# Reshaping a nanobody against the molybdopterin synthase sulfur carrier subunit

The surface that this nanobody covered on the molybdopterin synthase sulfur carrier subunit spanned exposed strands, the edges of helices and the C-terminal tail. It mixed aromatic and aliphatic side chains with a few charges and accessible backbone groups.

Target sequence: MGPHRSGRRTGRGPSRGVAVTAAAEARRTPDSPVRVSGTVRYWAAAKSAAGRAEEPYLAATLAEALAAVRAAHAGRPELLRVLTVCSFLVDGDPVGGREHAEVPLTEGGTVEVLPPFAGG

Starting nanobody: QVQLQESGGGLVQPGGSLRLSCAASGSLSSNYAMGWYRQDPGKGRELVALIYNDGNADYAGSVKGRFTISRDNAKNTVYLEMSSLKPEDTAVYYCNAMELRRGGILQNFWGQGTQVTVSS

Co-folded model of the target and the binder:
Amino acid sequence: MGPHRSGRRTGRGPSRGVAVTAAAEARRTPDSPVRVSGTVRYWAAAKSAAGRAEEPYLAATLAEALAAVRAAHAGRPELLRVLTVCSFLVDGDPVGGREHAEVPLTEGGTVEVLPPFAGG
Amino acid sequence: QVQLQESGGGLVQPGGSLRLSCAASGSLSSNYAMGWYRQDPGKGRELVALIYNDGNADYAGSVKGRFTISRDNAKNTVYLEMSSLKPEDTAVYYCNAMELRRGGILQNFWGQGTQVTVSS
Repeated sequence: MGPHRSGRRTGRGPSRGVAVTAAAEARRTPDSPVRVSGTVRYWAAAKSAAGRAEEPYLAATLAEALAAVRAAHAGRPELLRVLTVCSFLVDGDPVGGREHAEVPLTEGGTVEVLPPFAGG
Repeated sequence: QVQLQESGGGLVQPGGSLRLSCAASGSLSSNYAMGWYRQDPGKGRELVALIYNDGNADYAGSVKGRFTISRDNAKNTVYLEMSSLKPEDTAVYYCNAMELRRGGILQNFWGQGTQVTVSS
């Protein structure tokens, strides 16, 4: 029932007030990644394991953001282990079973990292 | 099938308090986590508080110290105590139940939402 962000045709406002700039970005080469900035937020055991409540991402997809998190925290084996069992929300929407490489991120967006029930 | 019914929303002045309630009906397994989300018009849903079946709770940074989530198992009800309310807390608040499994969400149930408005 809740509304979603459904389209990206108008989701990017003109940051410089020039429509040509928006059109130029839309015509980037098909193989160039379009990385965006946003926030990874950790909850519960993931927050404890990360040692922080949040950190920035600069990534095009969930897979890229999580790979960067793993690389940045190579010395935190508890976080790396917890991440293997977490659920994720992107901009408030559950990722579910989707391939993380196919989950795009948004400028100013969020990735919520939710560990499962502890006993589980 | 789980059904969720929120209540307790309303209009309050800045600095005021409200208590939201979410009554659950149907079977809830020990693997559920329950939470409160909020949504401004035209934006995605934001997870603001989460409570696991073992009673462990966690909060978004924007509400930590002001909001408290709790559960009354005898009444099968989850509460969100909101204090020191700010205009930024104005939103539709949704109760959610998530059956979590390793690596994903098995089932996800939503309430209908209750409006909270913080305004002079």

All structures and binding effects described here were computed, not measured, and remain predictions however plausible they seem. Each step made substitutions in the reference, meaning the best nanobody so far. Numbering is sequential along each chain and follows no antibody scheme.

## Step 1: leucine 50 to tyrosine, tyrosine 52 to lysine, aspartate 58 to serine

Together, these CDR2 substitutions were predicted to be tolerated, and the reference stood. Ser58 still touched the target's Trp43 but lost aspartate's salt bridge to target Lys47 and hydrogen bond to the target's Ala44 backbone. Of tyrosine's several partners, Lys52 kept only target Phe117. In a shifted pose, Tyr50 reached target Trp43 and Phe117, possibly offsetting those losses.

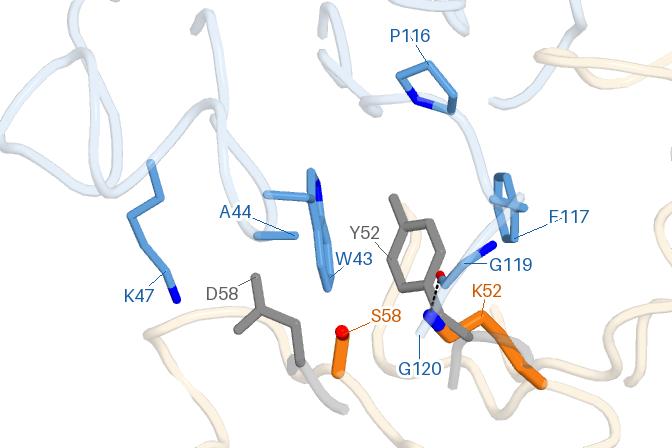
Tyrosine 52 to lysine and aspartate 58 to serine, with old side chains gray, new ones orange and target residues, including Trp43, Lys47 and Phe117, blue. Each close-up shows one of several predicted models, with close polar atoms joined by dashes; a bond that most other predictions lack is treated as absent in the text.

## Step 2: isoleucine 105 to leucine

The variant came out far behind in the prediction. Ile105 in CDR3 had rested against target Pro94, whereas leucine yielded no reliable pose. Since the two are similarly hydrophobic, branching probably mattered.

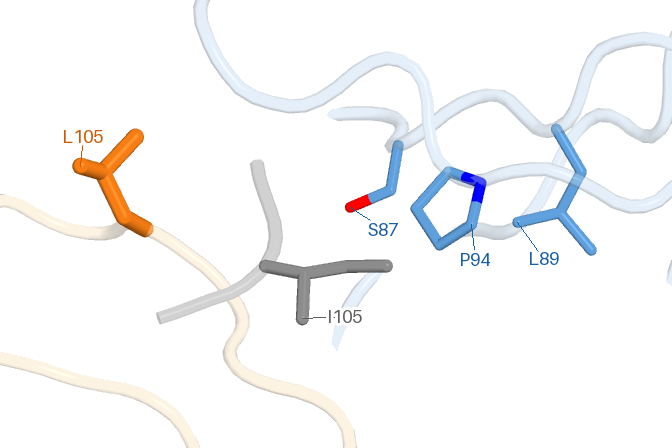
Isoleucine 105 to leucine, overlaid on the earlier pose beside target Ser87, Leu89 and Pro94.

## Step 3: aspartate 54 to leucine, aspartate 58 to methionine, glycine 103 to glutamate

This combination probably underperformed in silico. It removed the polar group of the binder's Asp58 and altered its Gly103, whose backbone had bonded to that of target Val85. With no dependable pose, the cause remained open.

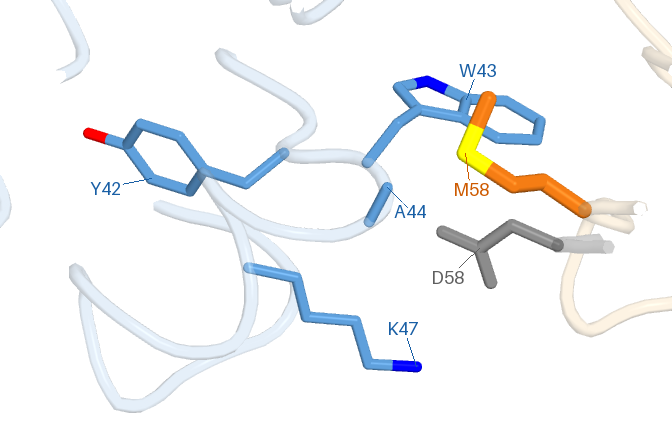
Aspartate 58 to methionine near target Trp43, Ala44 and Lys47.

## Step 4: isoleucine 105 to glutamate

Glutamate was predicted to be severely damaging. The complex could not be modelled with confidence, but a charged, flexible side chain would plausibly fit target Pro94 less well than compact isoleucine.

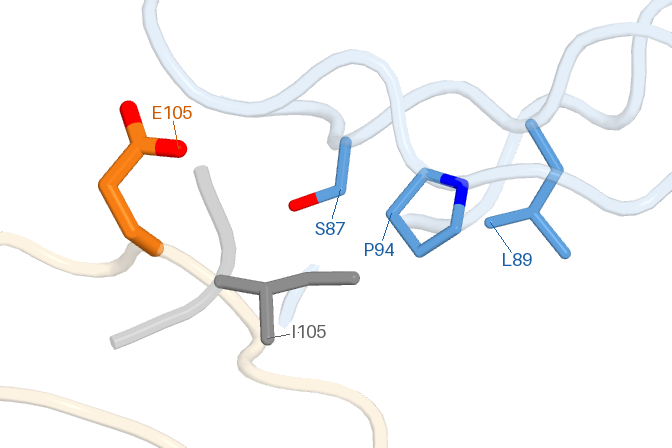
Isoleucine 105 to glutamate beside target Ser87, Leu89 and Pro94.

## Step 5: arginine 102 to serine

Serine underperformed the reference in silico. The binder's Arg102 had leaned on target Val85, and without it the pose became uncertain. A long side chain may have helped steady this version of CDR3.

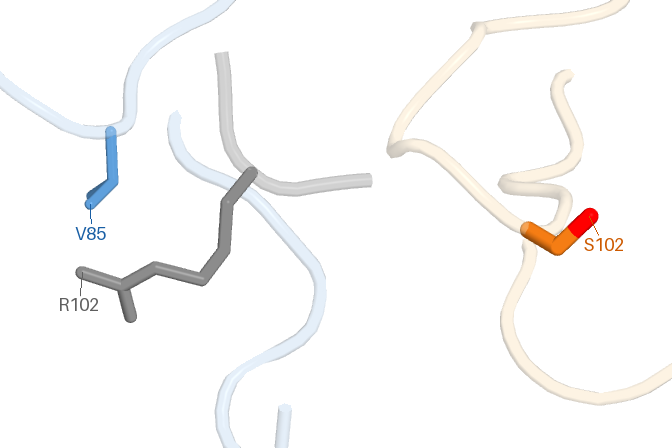
Arginine 102 to serine, overlaid on the earlier pose near target Val85.

## Step 6: glycine 104 to arginine

This substitution came out far ahead in the prediction and became the reference. Glycine had only grazed target Ser87, while arginine lay against target Val85 and hydrogen-bonded to the target backbone at Val85 and Cys86.

The pose also moved. The binder's Ala33 and Ile105 gained packing against target Phe117, and its Gly103 formed a backbone hydrogen bond with that residue, although its Tyr37 left target Leu89. Replacing a flexible glycine may have favored this loop arrangement, apart from any bonds arginine itself made.

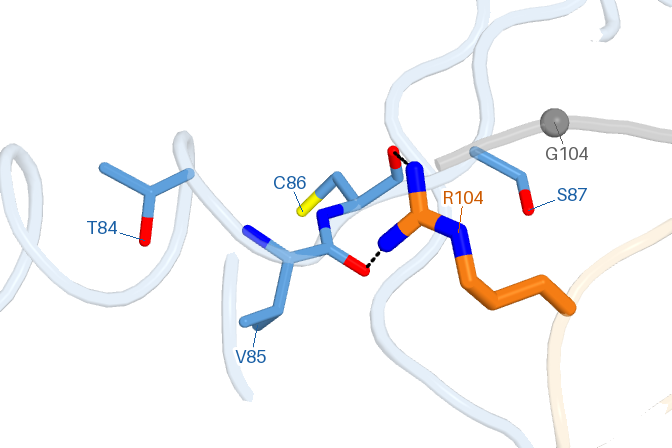
Glycine 104 to arginine near target Val85, Cys86 and Ser87, with the old binder overlaid on the new pose.

## Step 7: leucine 50 to isoleucine

Isoleucine finished level in the prediction and was not kept. Position 50 traded packing on target Phe117 for packing on target Trp43, apparently an even exchange of aromatic partners.

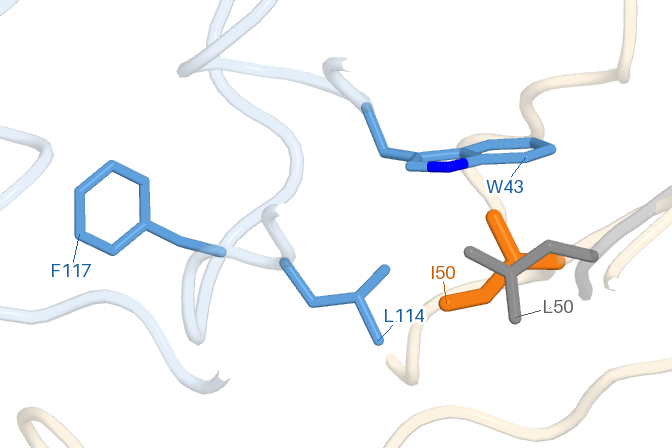
Leucine 50 to isoleucine among target Trp43, Leu114 and Phe117.

## Step 8: aspartate 58 to valine, leucine 100 to tyrosine, glutamine 107 to valine

In silico, the trio underperformed badly. Val58 still met target Trp43 but could not make aspartate's polar bonds. Target Phe117 lost its contacts with binder positions 33, 50, 100 and 103, while position 107 stayed marginal. Either disruption could have explained the drop.

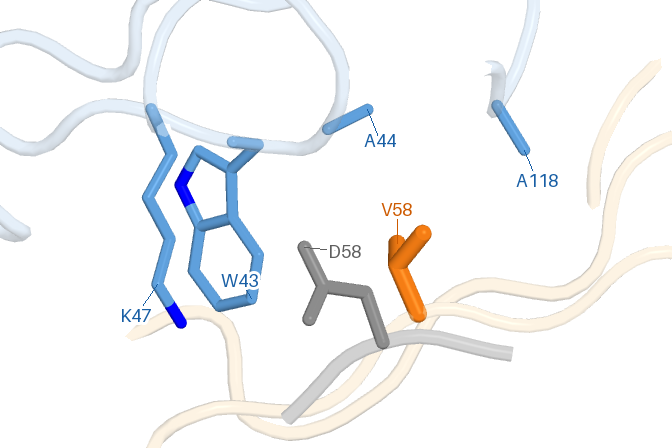
Aspartate 58 to valine near target Trp43, Ala44 and Lys47.

## Step 9: arginine 104 to leucine

Leucine was predicted to be tolerated, with no gain, so arginine stayed. Leu104 merely brushed target Ser87 and lacked the hydrogen bonds to the target backbone. This suggested that the advance in step 6 owed more to replacing glycine than to those bonds.

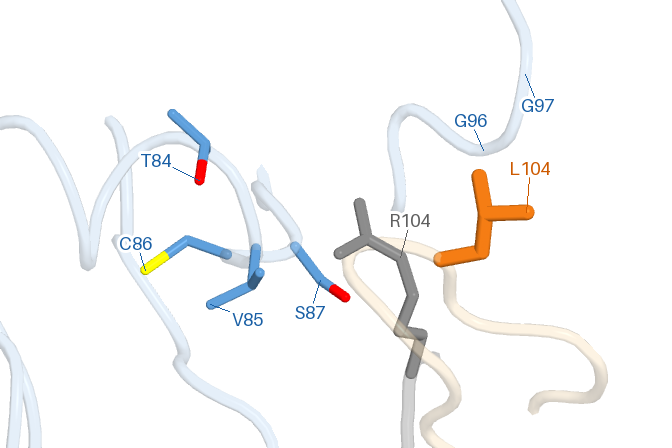
Arginine 104 to leucine beside target Val85, Cys86 and Ser87.

## Step 10: alanine 33 to leucine, aspartate 58 to threonine, isoleucine 105 to leucine

The prediction put this variant far behind, without a trustworthy pose. In the reference, the binder's Ile105 touched target Ser87, Leu89, Pro94 and Phe117. Leucine there had already fared poorly alone, but the other two substitutions also altered contact residues and may have contributed.

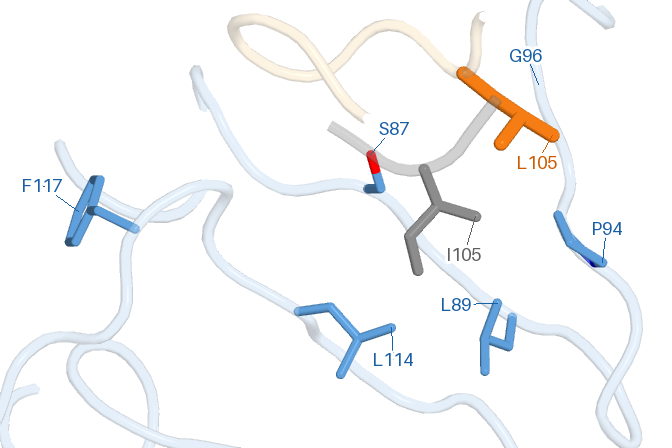
Isoleucine 105 to leucine among target Ser87, Leu89, Pro94 and Phe117.

## Step 11: serine 29 to phenylalanine

Phenylalanine outperformed serine in silico and was carried forward. Neither residue at this CDR1 position touched the target consistently, so the contacts did not explain the gain.

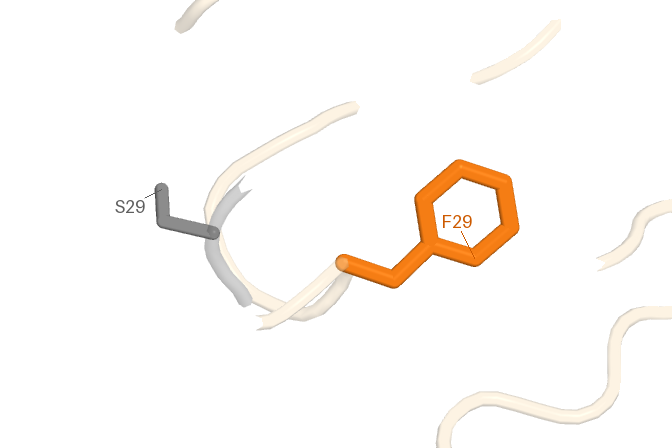
Serine 29 to phenylalanine, with no target residue near enough to draw.

## Step 12: glutamine 107 to arginine

The prediction was essentially unchanged, and glutamine was retained. Both side chains only skimmed target Pro94, which presumably left the added charge little to act on.

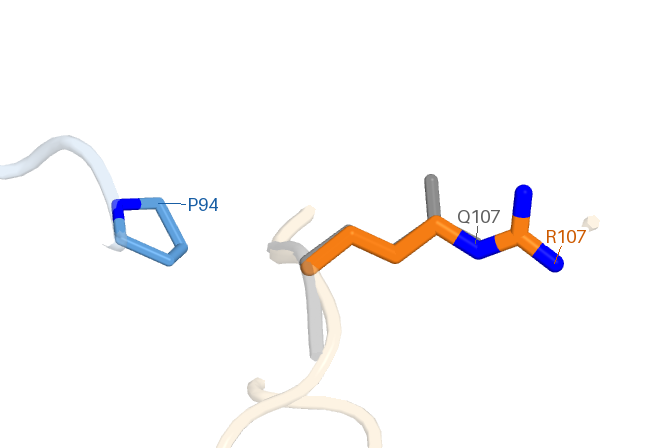
Glutamine 107 to arginine near target Pro94, with the old binder overlaid on the new pose.

## Step 13: arginine 102 to glutamine

Glutamine was predicted to be tolerated but did not displace the reference. By now the binder's Arg102 only grazed target Gly120, and glutamine made no lasting contact. The contrast with step 5 could have reflected the changed pose or glutamine's greater length than serine.

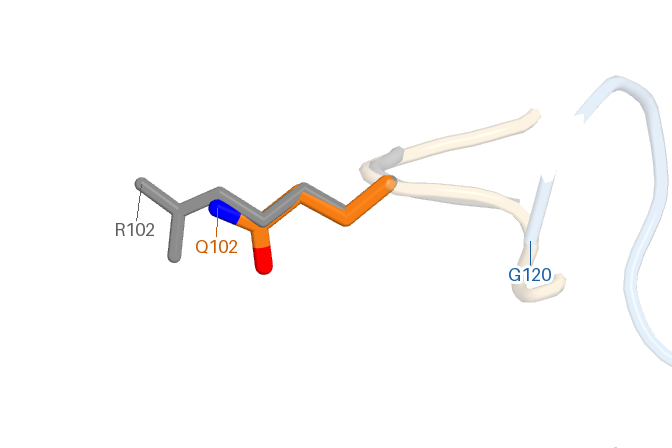
Arginine 102 to glutamine near target Gly120.

## Step 14: asparagine 53 to serine

This variant came out behind in the prediction. Asn53 in CDR2 had hydrogen-bonded to the backbone of Ala118 in the target's tail, and serine seemed too short to reach it. The binder's Tyr52 and Asp54 also lost their packing on target Ala44 and Ala118, respectively.

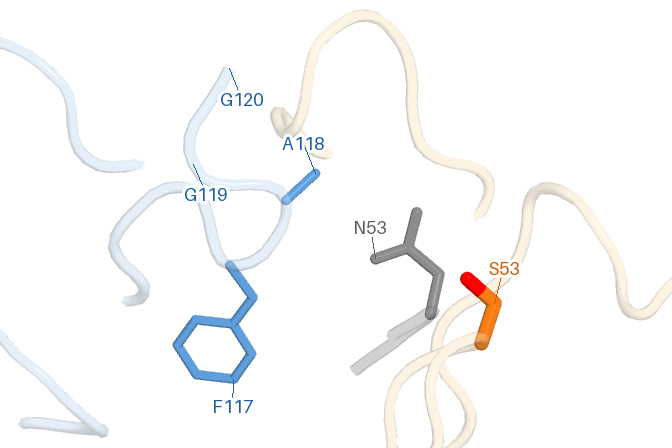
Asparagine 53 to serine beside target Phe117 through Gly120.

## Step 15: asparagine 53 to lysine

Lysine was predicted to be damaging. It lost the bond to target Ala118 and scarcely reached target Gly119 and Gly120, and new framework backbone bonds did not compensate. With both shorter and longer replacements behind, asparagine's amide appeared well matched to the tail.

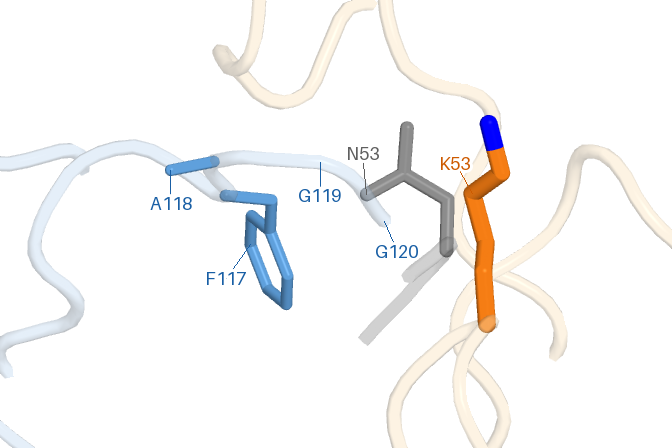
Asparagine 53 to lysine beside target Phe117 through Gly120.

## Step 16: asparagine 108 to isoleucine

Isoleucine underperformed by a wide margin in silico. It kept asparagine's contact with target Pro94, lost a hydrogen bond to the target's Gly92 backbone and added packing on target Leu89. Meanwhile, the binder's Ile105 lost its hold on both Leu89 and Pro94, suggesting that the two isoleucines competed for one hydrophobic patch.

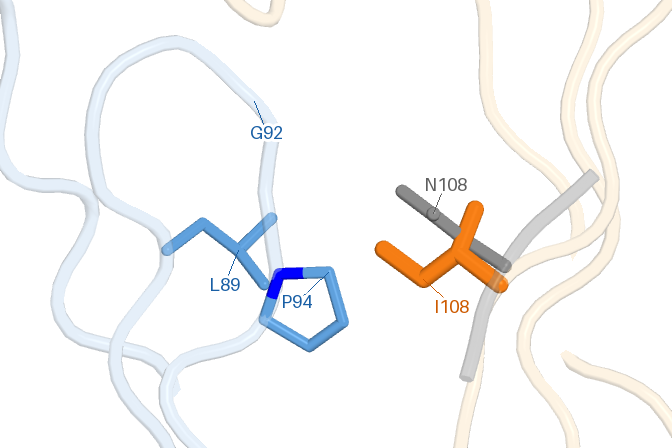
Asparagine 108 to isoleucine near target Leu89, Gly92 and Pro94.

## Step 17: tyrosine 52 to glycine, leucine 100 to valine, asparagine 108 to glutamine

These substitutions were predicted to be highly damaging together. Val100 and Gln108 preserved their predecessors' contacts, but Gly52 lost target Ala44 and hardly touched target Phe117. The binder's Asn53 and Trp110 also parted from target Ala118 and Gly92, respectively. Glycine may have loosened CDR2, though its effect was not isolated.

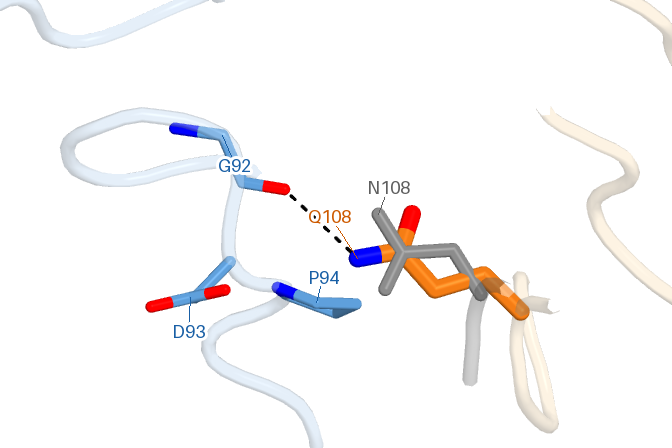
Asparagine 108 to glutamine beside target Gly92, Asp93 and Pro94.

## Step 18: aspartate 58 to tryptophan

Tryptophan came out far behind in the prediction. It lay against target Trp43 and Ala44 but gave up aspartate's salt bridge and hydrogen bond, and the binder's Asn53, Asp54 and Tyr59 lost contacts too. Because serine had been tolerated within step 1's combination, bulk probably compounded the loss of polar bonds.

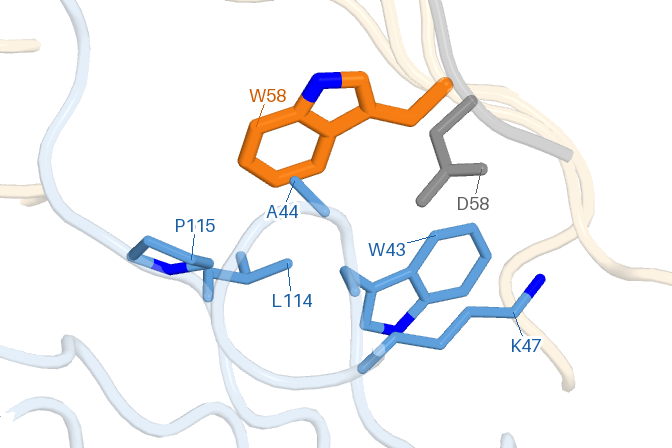
Aspartate 58 to tryptophan near target Trp43, Ala44 and Lys47.

## Step 19: tyrosine 52 to serine, leucine 106 to isoleucine, asparagine 108 to serine

This set was predicted to be advantageous and became the reference. Ser52 kept contact with target Phe117 but not Ala44, and Ser108 kept target Pro94 but not the bond to Gly92. Ile106 newly brushed that proline, while the binder's Asp54 left target Ala118. These changes, mostly losses, did not explain the gain, and no single substitution could be credited.

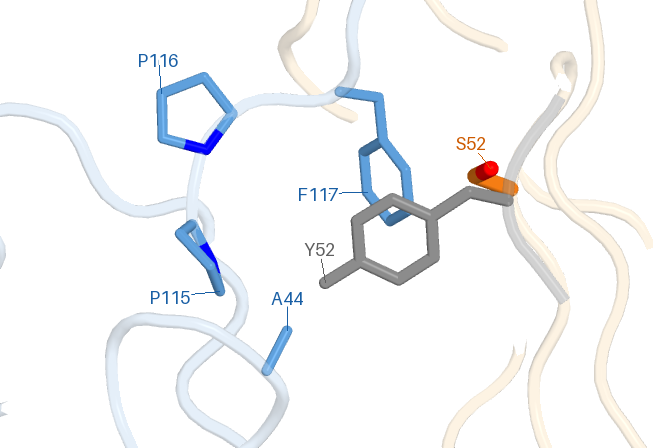
Tyrosine 52 to serine near target Ala44, Pro116 and Phe117.

## The final design

The best design came from step 19 and far outperformed the start in silico. It carried serine 29 to phenylalanine, tyrosine 52 to serine, glycine 104 to arginine, leucine 106 to isoleucine and asparagine 108 to serine, and its interface was modelled with confidence.

Final nanobody: QVQLQESGGGLVQPGGSLRLSCAASGSLFSNYAMGWYRQDPGKGRELVALISNDGNADYAGSVKGRFTISRDNAKNTVYLEMSSLKPEDTAVYYCNAMELRRGRIIQSFWGQGTQVTVSS

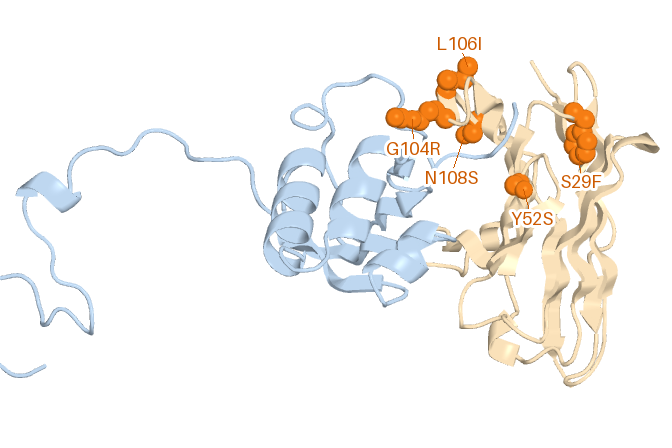
The final complex, with the target pale blue, the binder pale orange and the substituted side chains as orange spheres.

## What this target wants from a binder

The predictions favored surrounding the target's Phe117 with the binder's Ala33, Ser52, Leu100 and Ile105, backed by a backbone hydrogen bond from Gly103. Isoleucine was preferred at 105, where it also covered target Ser87, Leu89 and Pro94. At neighboring binder position 104, arginine did far better than glycine, and leucine served about as well.

In CDR2, the predictions favored compact polar residues: Asn53 for the target's Ala118 backbone, and Asp58 for target Lys47 and the Ala44 backbone. The binder's aliphatic Leu47 and Leu50 covered target Trp43. Serines at binder positions 52 and 108 were favored only as part of a combination, and Phe29 helped for no visible reason.

In the later pose, binder positions 50, 102 and 107 each accepted an alternative. The predictions argued against leucine or glutamate at 105, serine or lysine at 53, a bulky aromatic at 58, and a branched hydrophobic residue at 108 that might crowd Ile105 off its patch.